Side-chain replacements in an antibody against a DUF1508 protein

The target is a DUF1508 domain-containing protein from Lactobacillaceae, and the binder is an antibody Fv with chains VH and VL. All structures and binding effects here, however plausible, are computed rather than measured.

Target: MKNAYVVKLGNLYVFEVINPYYRMTSIAREACYLDYNKAKETAESIGGKVYKVVLEEVKNEGKICLR

Starting design: VH: EVQLQQSGAELVKPGASVKLSCTASGFSLEFTFVHWVKQRPEQGLEWIGRIFPAVSATKYDPKFQGKATITADTSSNSAYLQLSSLTSEDTAVYYCSRFDFDTRRMYWGQGTLVTVSA VL: DIQMTQSPSSLSASLGGKVTITCKASQDVSKYLAWYQHKPGKGPRLLIHYADYLAPGIPSRFSGSGSGRDYSFSISNLEPEDIATYYCLQQRYLSTFGGGTKLEIK

Numbering runs sequentially along each chain. The target's site includes hydrophobic strand residues (Leu9, Leu12, Met24), a strand-and-loop stretch from Glu16 to Arg23, and a helix bearing Lys38, Glu41, Glu44, Ser45 and Ile46. Each candidate is made from and compared with the working design, the best so far, which is initially the starting design.

Candidate 1 changes VH Phe31 to Tyr, VL Tyr32 to Phe, VL Tyr50 to Trp and VL Tyr93 to Phe. On the target, the original residues meet Leu12, Pro20 and Glu41, Asn19, and (faintly) Glu44, respectively. What consequence does this have for binding?

Result: Predicted binding is about the same, and nothing is kept. VL Phe32, lacking a hydroxyl, loses the hydrogen bond to target Glu41 but touches Ser45. The others keep their partners, probably because each remains aromatic.

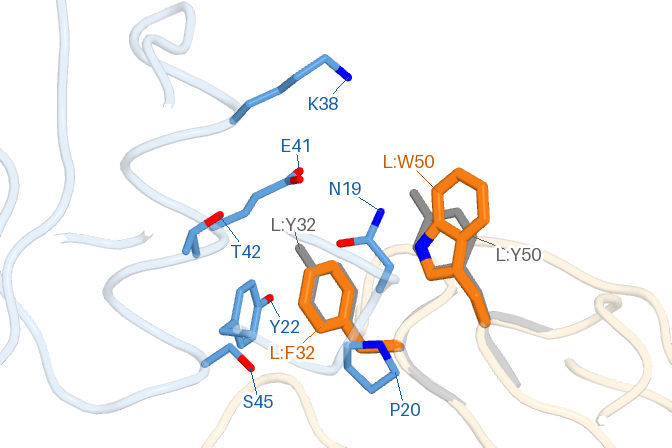
VL Tyr32 to Phe and Tyr50 to Trp near target Asn19, Pro20 and Glu41, with old side chains gray, new ones orange and target residues blue. Each close-up shows one of several predicted models, with close polar atoms joined by dashes; a bond that most other predictions lack is treated as absent in the text.

Candidate 2 changes VL Ser30 to Met and VL Tyr50 to Thr. The serine grazes target Glu41, and the tyrosine rests on Asn19. Does the binder hold on any differently?

Result: Yes, its predicted hold weakens, and the working design stays. The complex cannot be modelled reliably. Threonine may cover target Asn19 poorly, but the methionine could also be responsible.

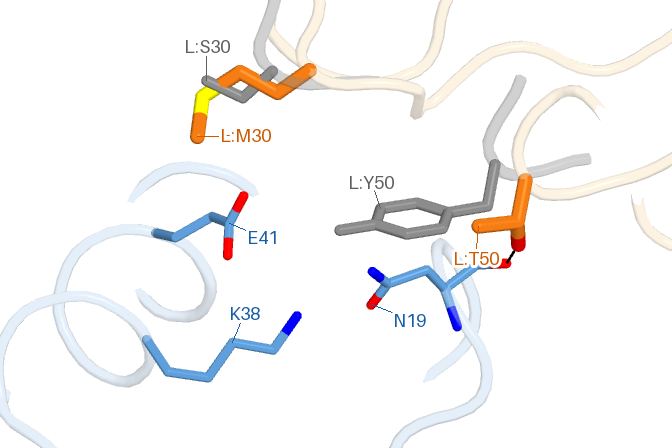
VL Tyr50 to Thr and Ser30 to Met near target Asn19, Lys38 and Glu41.

Candidate 3 changes VH Phe31 to Tyr and VH Ala57 to Ile, at positions touching target Leu12 and Leu9, respectively. Is that good or bad news for binding?

Result: Good news: predicted binding rises, and both replacements enter the working design. Both keep their partners, while VH Lys59 reaches target Gly47 and VL Arg92 gains a backbone hydrogen bond with target Ser45. The larger isoleucine plausibly buries more of Leu9, though either replacement could contribute.

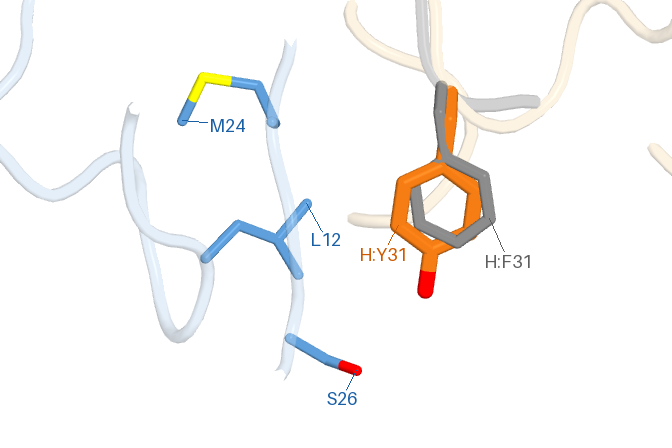
VH Phe31 to Tyr near target Leu12, Met24 and Ser26.

Candidate 4 changes VH Phe52 to Leu, VH Val55 to Phe, VH Phe101 to Tyr and VL Leu94 to Gln. The first two sit on the target's hydrophobic patch, Phe101 lies against Glu16, Ile18 and Tyr21 through Arg23, and Leu94 brushes the helix. How does the fit change?

Result: Computed binding worsens, so the candidate is dropped. VH Tyr101 adds hydrogen bonds to the target backbone, but elsewhere the binder loses contacts with target Ser45, Ile46 and Gly47. Gains on one side may come at the other's expense.

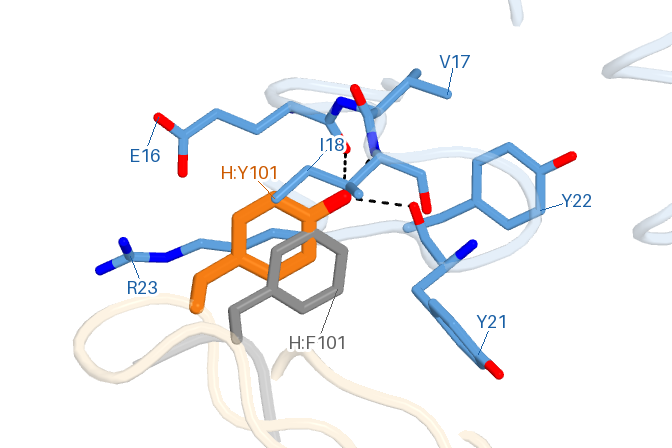
VH Phe101 to Tyr near target Glu16, Val17, Ile18 and Tyr21.

Candidate 5 changes VH Phe101 to Gln and VL Ser30 to Tyr. The phenylalanine nestles by target Ile18 and Tyr21, and the serine skims Glu41. What follows for binding?

Result: It is predicted to weaken, and neither replacement stays. No dependable binding arrangement emerges. Polar, flexible glutamine may be a poor substitute for a broadly packed ring.

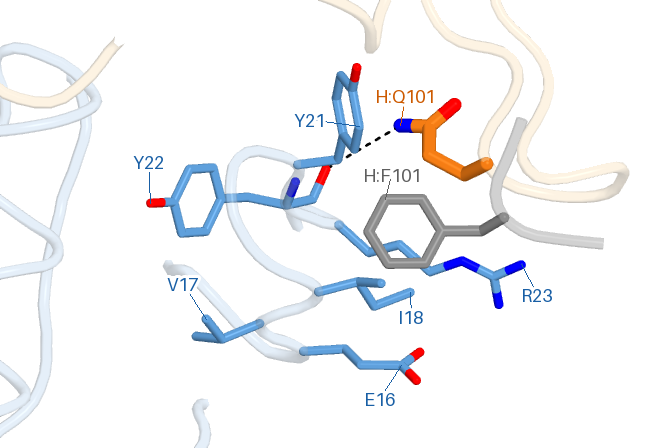
VH Phe101 to Gln near target Ile18, Tyr21 and Arg23.

Candidate 6 changes VH Phe99 to Tyr, VH Phe101 to Arg, VH Arg104 to Leu and VL Tyr50 to Phe. These VH residues all touch target Ile18, while the VL tyrosine meets Asn19 and hydrogen-bonds to Lys38. Does this variant grip differently?

Result: Yes, its predicted grip is far weaker, and it is set aside. Its contacts are uncertain, but VH Arg101 would put positive charge beside target Arg23, one possible cause among several.

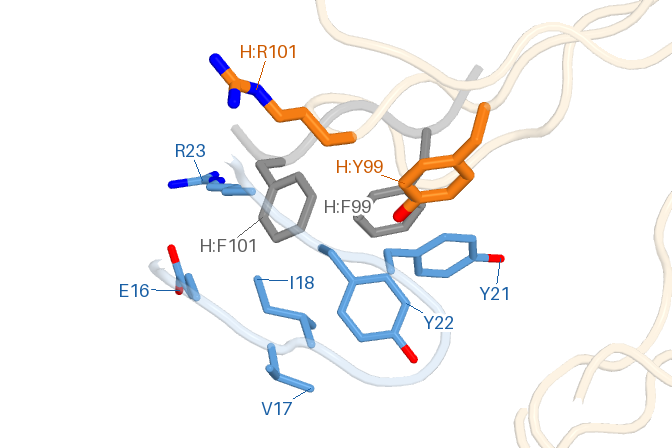
VH Phe101 to Arg and Phe99 to Tyr near target Ile18, Tyr21 and Arg23.

Candidate 7 changes VL Gln91 to Leu and VL Leu94 to Thr. The glutamine touches target Pro20 and bonds through its backbone to Ser45, while the leucine grazes Glu44 and Ser45. What is the news for binding?

Result: Predicted binding suffers, so the working design stands. VL Leu91 keeps Pro20 but lacks the hydrogen bond, and VL Thr94 has no stable partner. Losing a backbone bond suggests that the loop shifts.

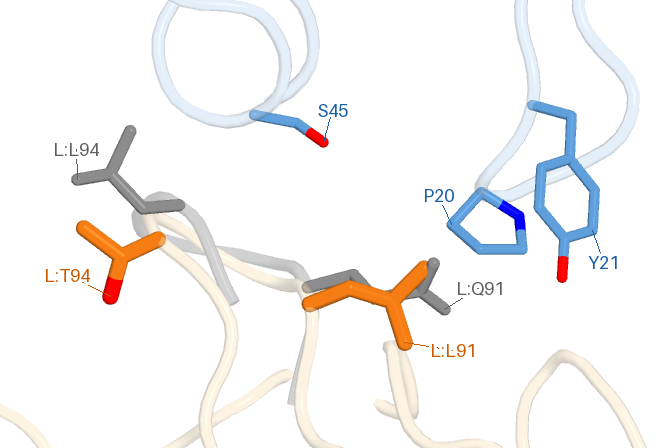
VL Gln91 to Leu and Leu94 to Thr near target Pro20, Tyr21 and Ser45.

Candidate 8 changes VH Phe101 to Leu and VH Asp102 to Trp. The ring lies along the target's Glu16 to Arg23 stretch, and the aspartate forms a salt bridge with Arg23. What happens to complementarity?

Result: Computed binding worsens greatly, and the pair is discarded. The binder cannot be placed with confidence. Giving up aromatic packing while crowding in a bulky, uncharged neighbor may disrupt this loop's fit.

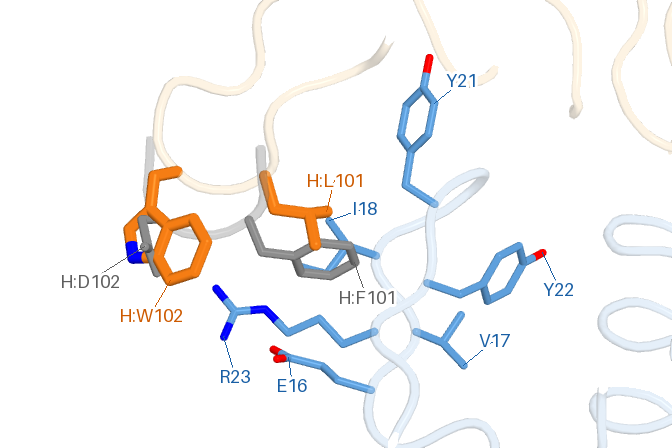
VH Phe101 to Leu and Asp102 to Trp near target Glu16, Tyr21 and Arg23.

Candidate 9 changes VH Asp102 to Arg and VL Tyr50 to Asp. The original aspartate pairs with target Arg23, and the tyrosine contacts Asn19 and Lys38. What is the effect on binding?

Result: It becomes far weaker in the prediction, and neither is kept. There is no trustworthy structure to inspect. Repulsion between VH Arg102 and target Arg23 is plausible, as is lost packing on Asn19.

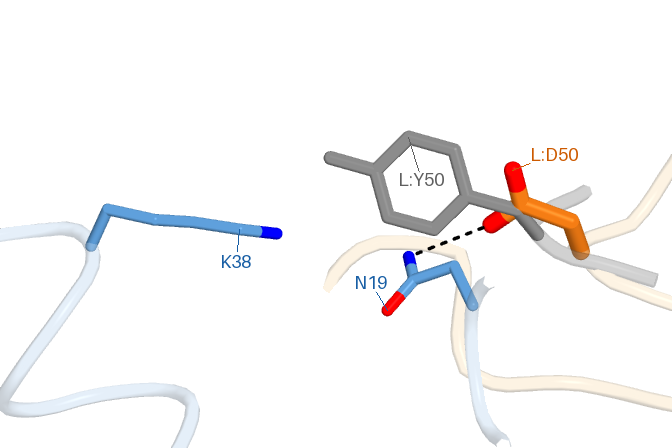
VL Tyr50 to Asp near target Asn19 and Lys38.

Candidate 10 changes VH Tyr31 to Asn, VH Phe52 to Tyr, VH Phe101 to Arg and VL Tyr32 to His. The first two touch the target's hydrophobic patch, the third its Glu16 to Arg23 stretch, and the fourth Pro20, Glu41 and Ser45. Does the hold change?

Result: Yes, the predicted hold drops sharply, and the candidate is rejected. The new contacts are unresolved. Every part of the site faces more polar side chains, so no single cause can be assigned.

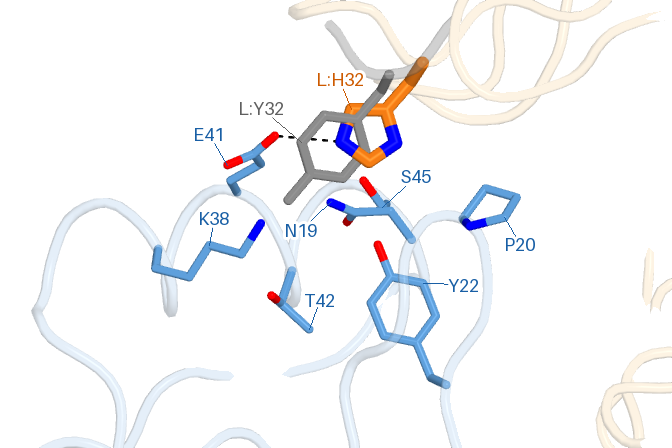
VL Tyr32 to His near target Pro20, Glu41 and Ser45.

Candidate 11 changes, all in VH, Tyr31 to Ala, Arg50 to Lys, Val55 to Gln and Arg104 to Ile. The tyrosine and valine touch target Leu12, Arg50 hydrogen-bonds to the target's Ile46 backbone, and Arg104 meets target Ile18. Is the news good or bad?

Result: Bad: predicted binding falls, and nothing carries forward. Lysine, glutamine and isoleucine preserve their positions' contacts, but alanine no longer reaches Leu12 consistently. Poorer hydrophobic cover of that leucine may explain the loss.

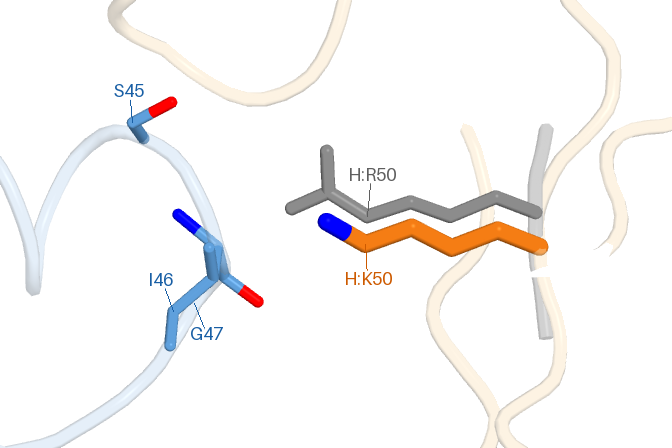
VH Arg50 to Lys near target Ser45, Ile46 and Gly47.

Candidate 12 changes VL Tyr32 to Val and VL Gln91 to Arg. Both originals contact target Pro20 and Ser45, and the tyrosine hydrogen-bonds to Glu41. How is the fit affected?

Result: Computed binding is much worse, leaving the working design unchanged. Modelling finds no convincing placement. Valine probably leaves a gap, while the long, charged arginine may be hard to accommodate.

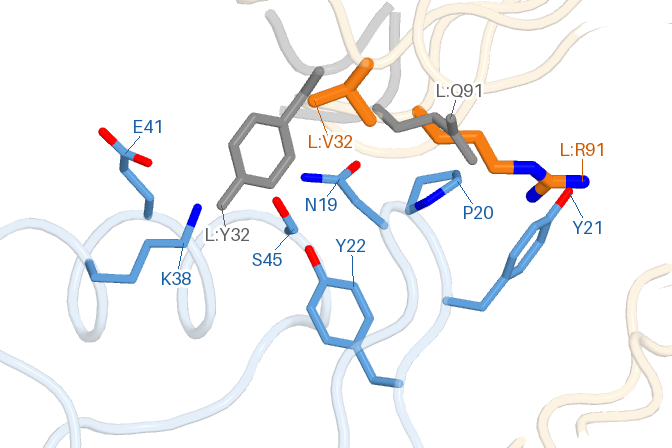
VL Tyr32 to Val and Gln91 to Arg near target Pro20, Glu41 and Ser45.

Candidate 13 changes VH Phe33 to Trp and VH Lys59 to Asn. The phenylalanine touches target Leu9 and Ile46, and the lysine Gly47. What consequence does this have?

Result: Predicted binding weakens, so both are dropped. Tryptophan keeps the same partners, asparagine only brushes Ile46, and VL Arg92 loses its backbone bond with target Ser45. The extra bulk or the shorter reach may unsettle contact at the helix end.

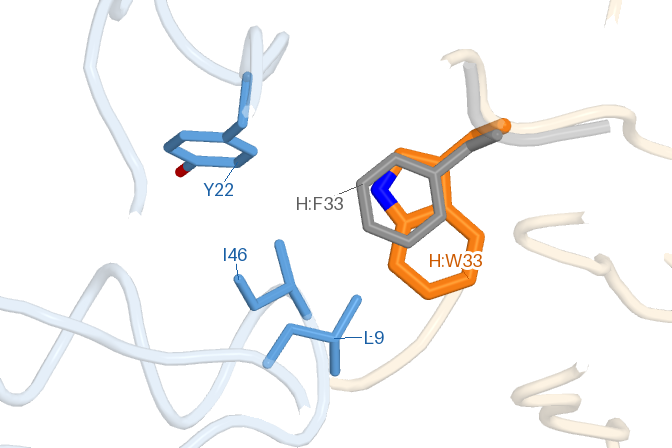
VH Phe33 to Trp near target Leu9, Tyr22 and Ile46.

Candidate 14 changes, all in VH, Phe33 to Met, Val55 to His, Phe99 to Gly and Phe101 to Met. The first touches target Leu9 and Ile46, the second Leu12, and the others share Ile18 and Tyr21. Does the binder hold on differently?

Result: Yes, it is expected to hold less well, and the candidate is not kept. The geometry is uncertain, but removing so many rings likely sacrifices hydrophobic packing.

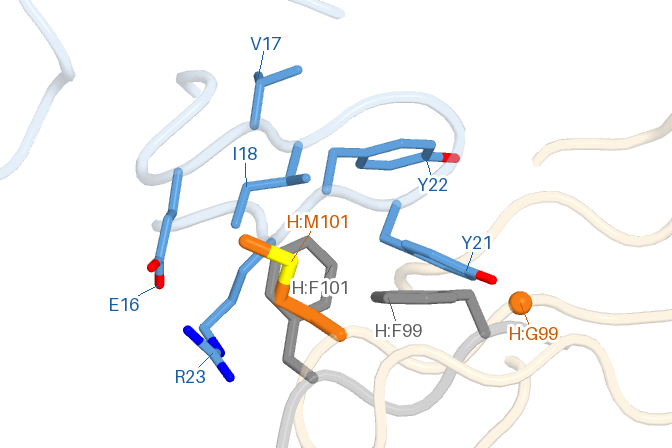
VH Phe101 to Met and Phe99 to Gly near target Ile18, Tyr21 and Tyr22.

Candidate 15 changes VH Phe99 to Pro and VH Asp102 to Glu. The ring touches target Ile18 and Tyr21, and the aspartate pairs with Arg23. What news does this bring for binding?

Result: Good news: predicted binding rises, and both join the working design. Proline keeps target Tyr21, while glutamate has no settled contact. VH Arg104 gains a backbone hydrogen bond to Tyr21 and VH Phe33 reaches target Tyr22, although some packing on Pro20 and Tyr21 disappears. Proline may favor a useful loop shape, but its effect is not isolated.

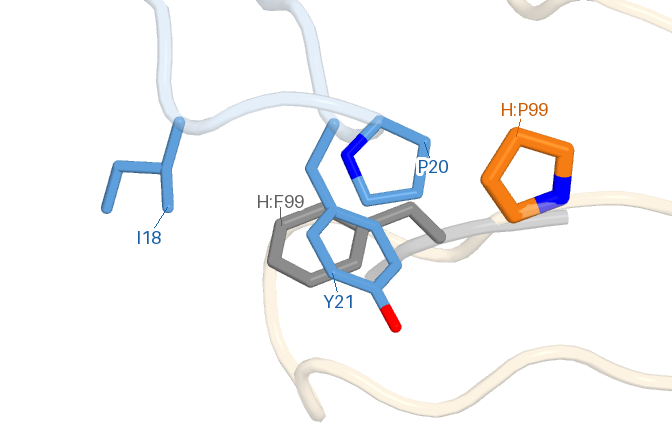
VH Phe99 to Pro near target Ile18, Pro20 and Tyr21.

Candidate 16 changes VH Phe52 to Ile, VH Val55 to Gly, VH Arg104 to Leu and VL Tyr50 to Ile. The first two cover the target's hydrophobic patch, the arginine meets Ile18 and Tyr21, and the tyrosine now only skims Asn19. How does complementarity respond?

Result: Computed binding improves, and all are adopted. VH Ile52 keeps the patch, VH Gly55 grazes it, VH Leu104 retains the backbone bond to target Tyr21, and VL Ile50 rests against target Asn19. VH Phe33, Ala54 and Ile57 gain patch contacts, while VH Arg50 loses some at the helix. Smaller side chains may let their neighbors settle closer.

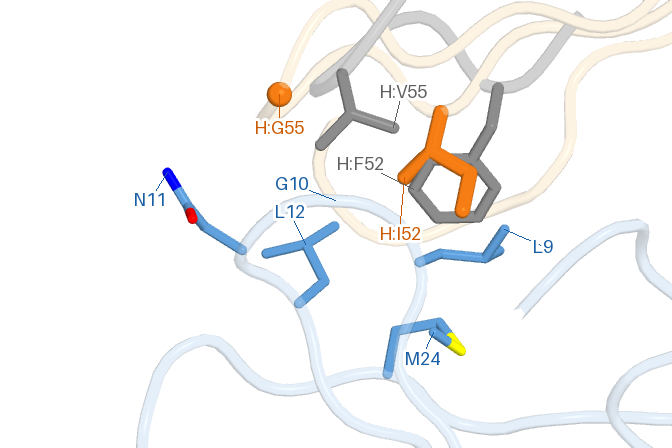
VH Phe52 to Ile and Val55 to Gly near target Leu9, Leu12 and Met24.

Candidate 17 changes VL Tyr53 to Thr and VL Ser95 to His. Neither original touches the target consistently. What does this do to binding?

Result: It is predicted to strengthen, and both are kept. The new residues also lack lasting contacts, so direct interactions do not explain the gain. VL His49 now meets target Tyr21 and VL Arg92 adds a backbone bond to target Ser45, suggesting an indirect effect.

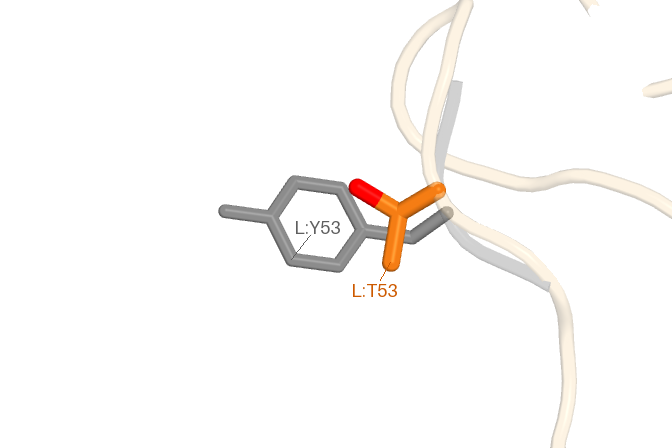
VL Tyr53 to Thr, with no target residue close enough to be drawn.

Candidate 17 is the best design overall, with a confidently modelled interface and far better predicted binding than the start.

Final design: VH: EVQLQQSGAELVKPGASVKLSCTASGFSLEYTFVHWVKQRPEQGLEWIGRIIPAGSITKYDPKFQGKATITADTSSNSAYLQLSSLTSEDTAVYYCSRPDFETLRMYWGQGTLVTVSA VL: DIQMTQSPSSLSASLGGKVTITCKASQDVSKYLAWYQHKPGKGPRLLIHIADTLAPGIPSRFSGSGSGRDYSFSISNLEPEDIATYYCLQQRYLHTFGGGTKLEIK

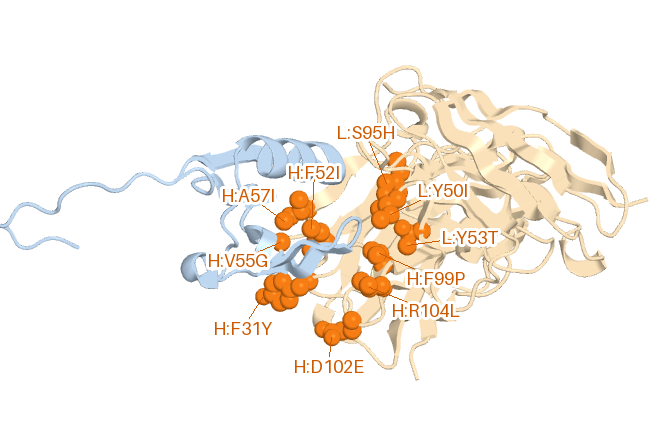
The final complex, with the target pale blue, the binder pale orange and side chains that differ from the start as orange spheres.

What does this target want from a binder? Over target Leu9, Leu12 and Met24, the predictions favor hydrophobic cover: rings at VH 31 and 33 and isoleucines at VH 52 and 57, accompanied by a small Gly55. Along target Glu16 to Arg23, they favor VH Phe101, with VH Pro99 and Leu104 against target Tyr21 and VL Ile50 against target Asn19. They also favor an acid at VH 102, where glutamate pairs with target Arg23 in the final model. At the helix they favor polar contacts: VL Tyr32 to target Glu41, VL Arg92 to target Glu44, VH Arg50 to the target's Ile46 backbone, and the backbone of VL 91, 92 and 94 to target Ser45.

The predictions argue against replacing VH Phe101, since every candidate with Tyr, Gln, Arg, Leu or Met there fares worse. They also disfavor a bulky or positive residue at VH 102 and replacing VL Gln91. Every candidate combines replacements, so these preferences remain inferences about individual positions.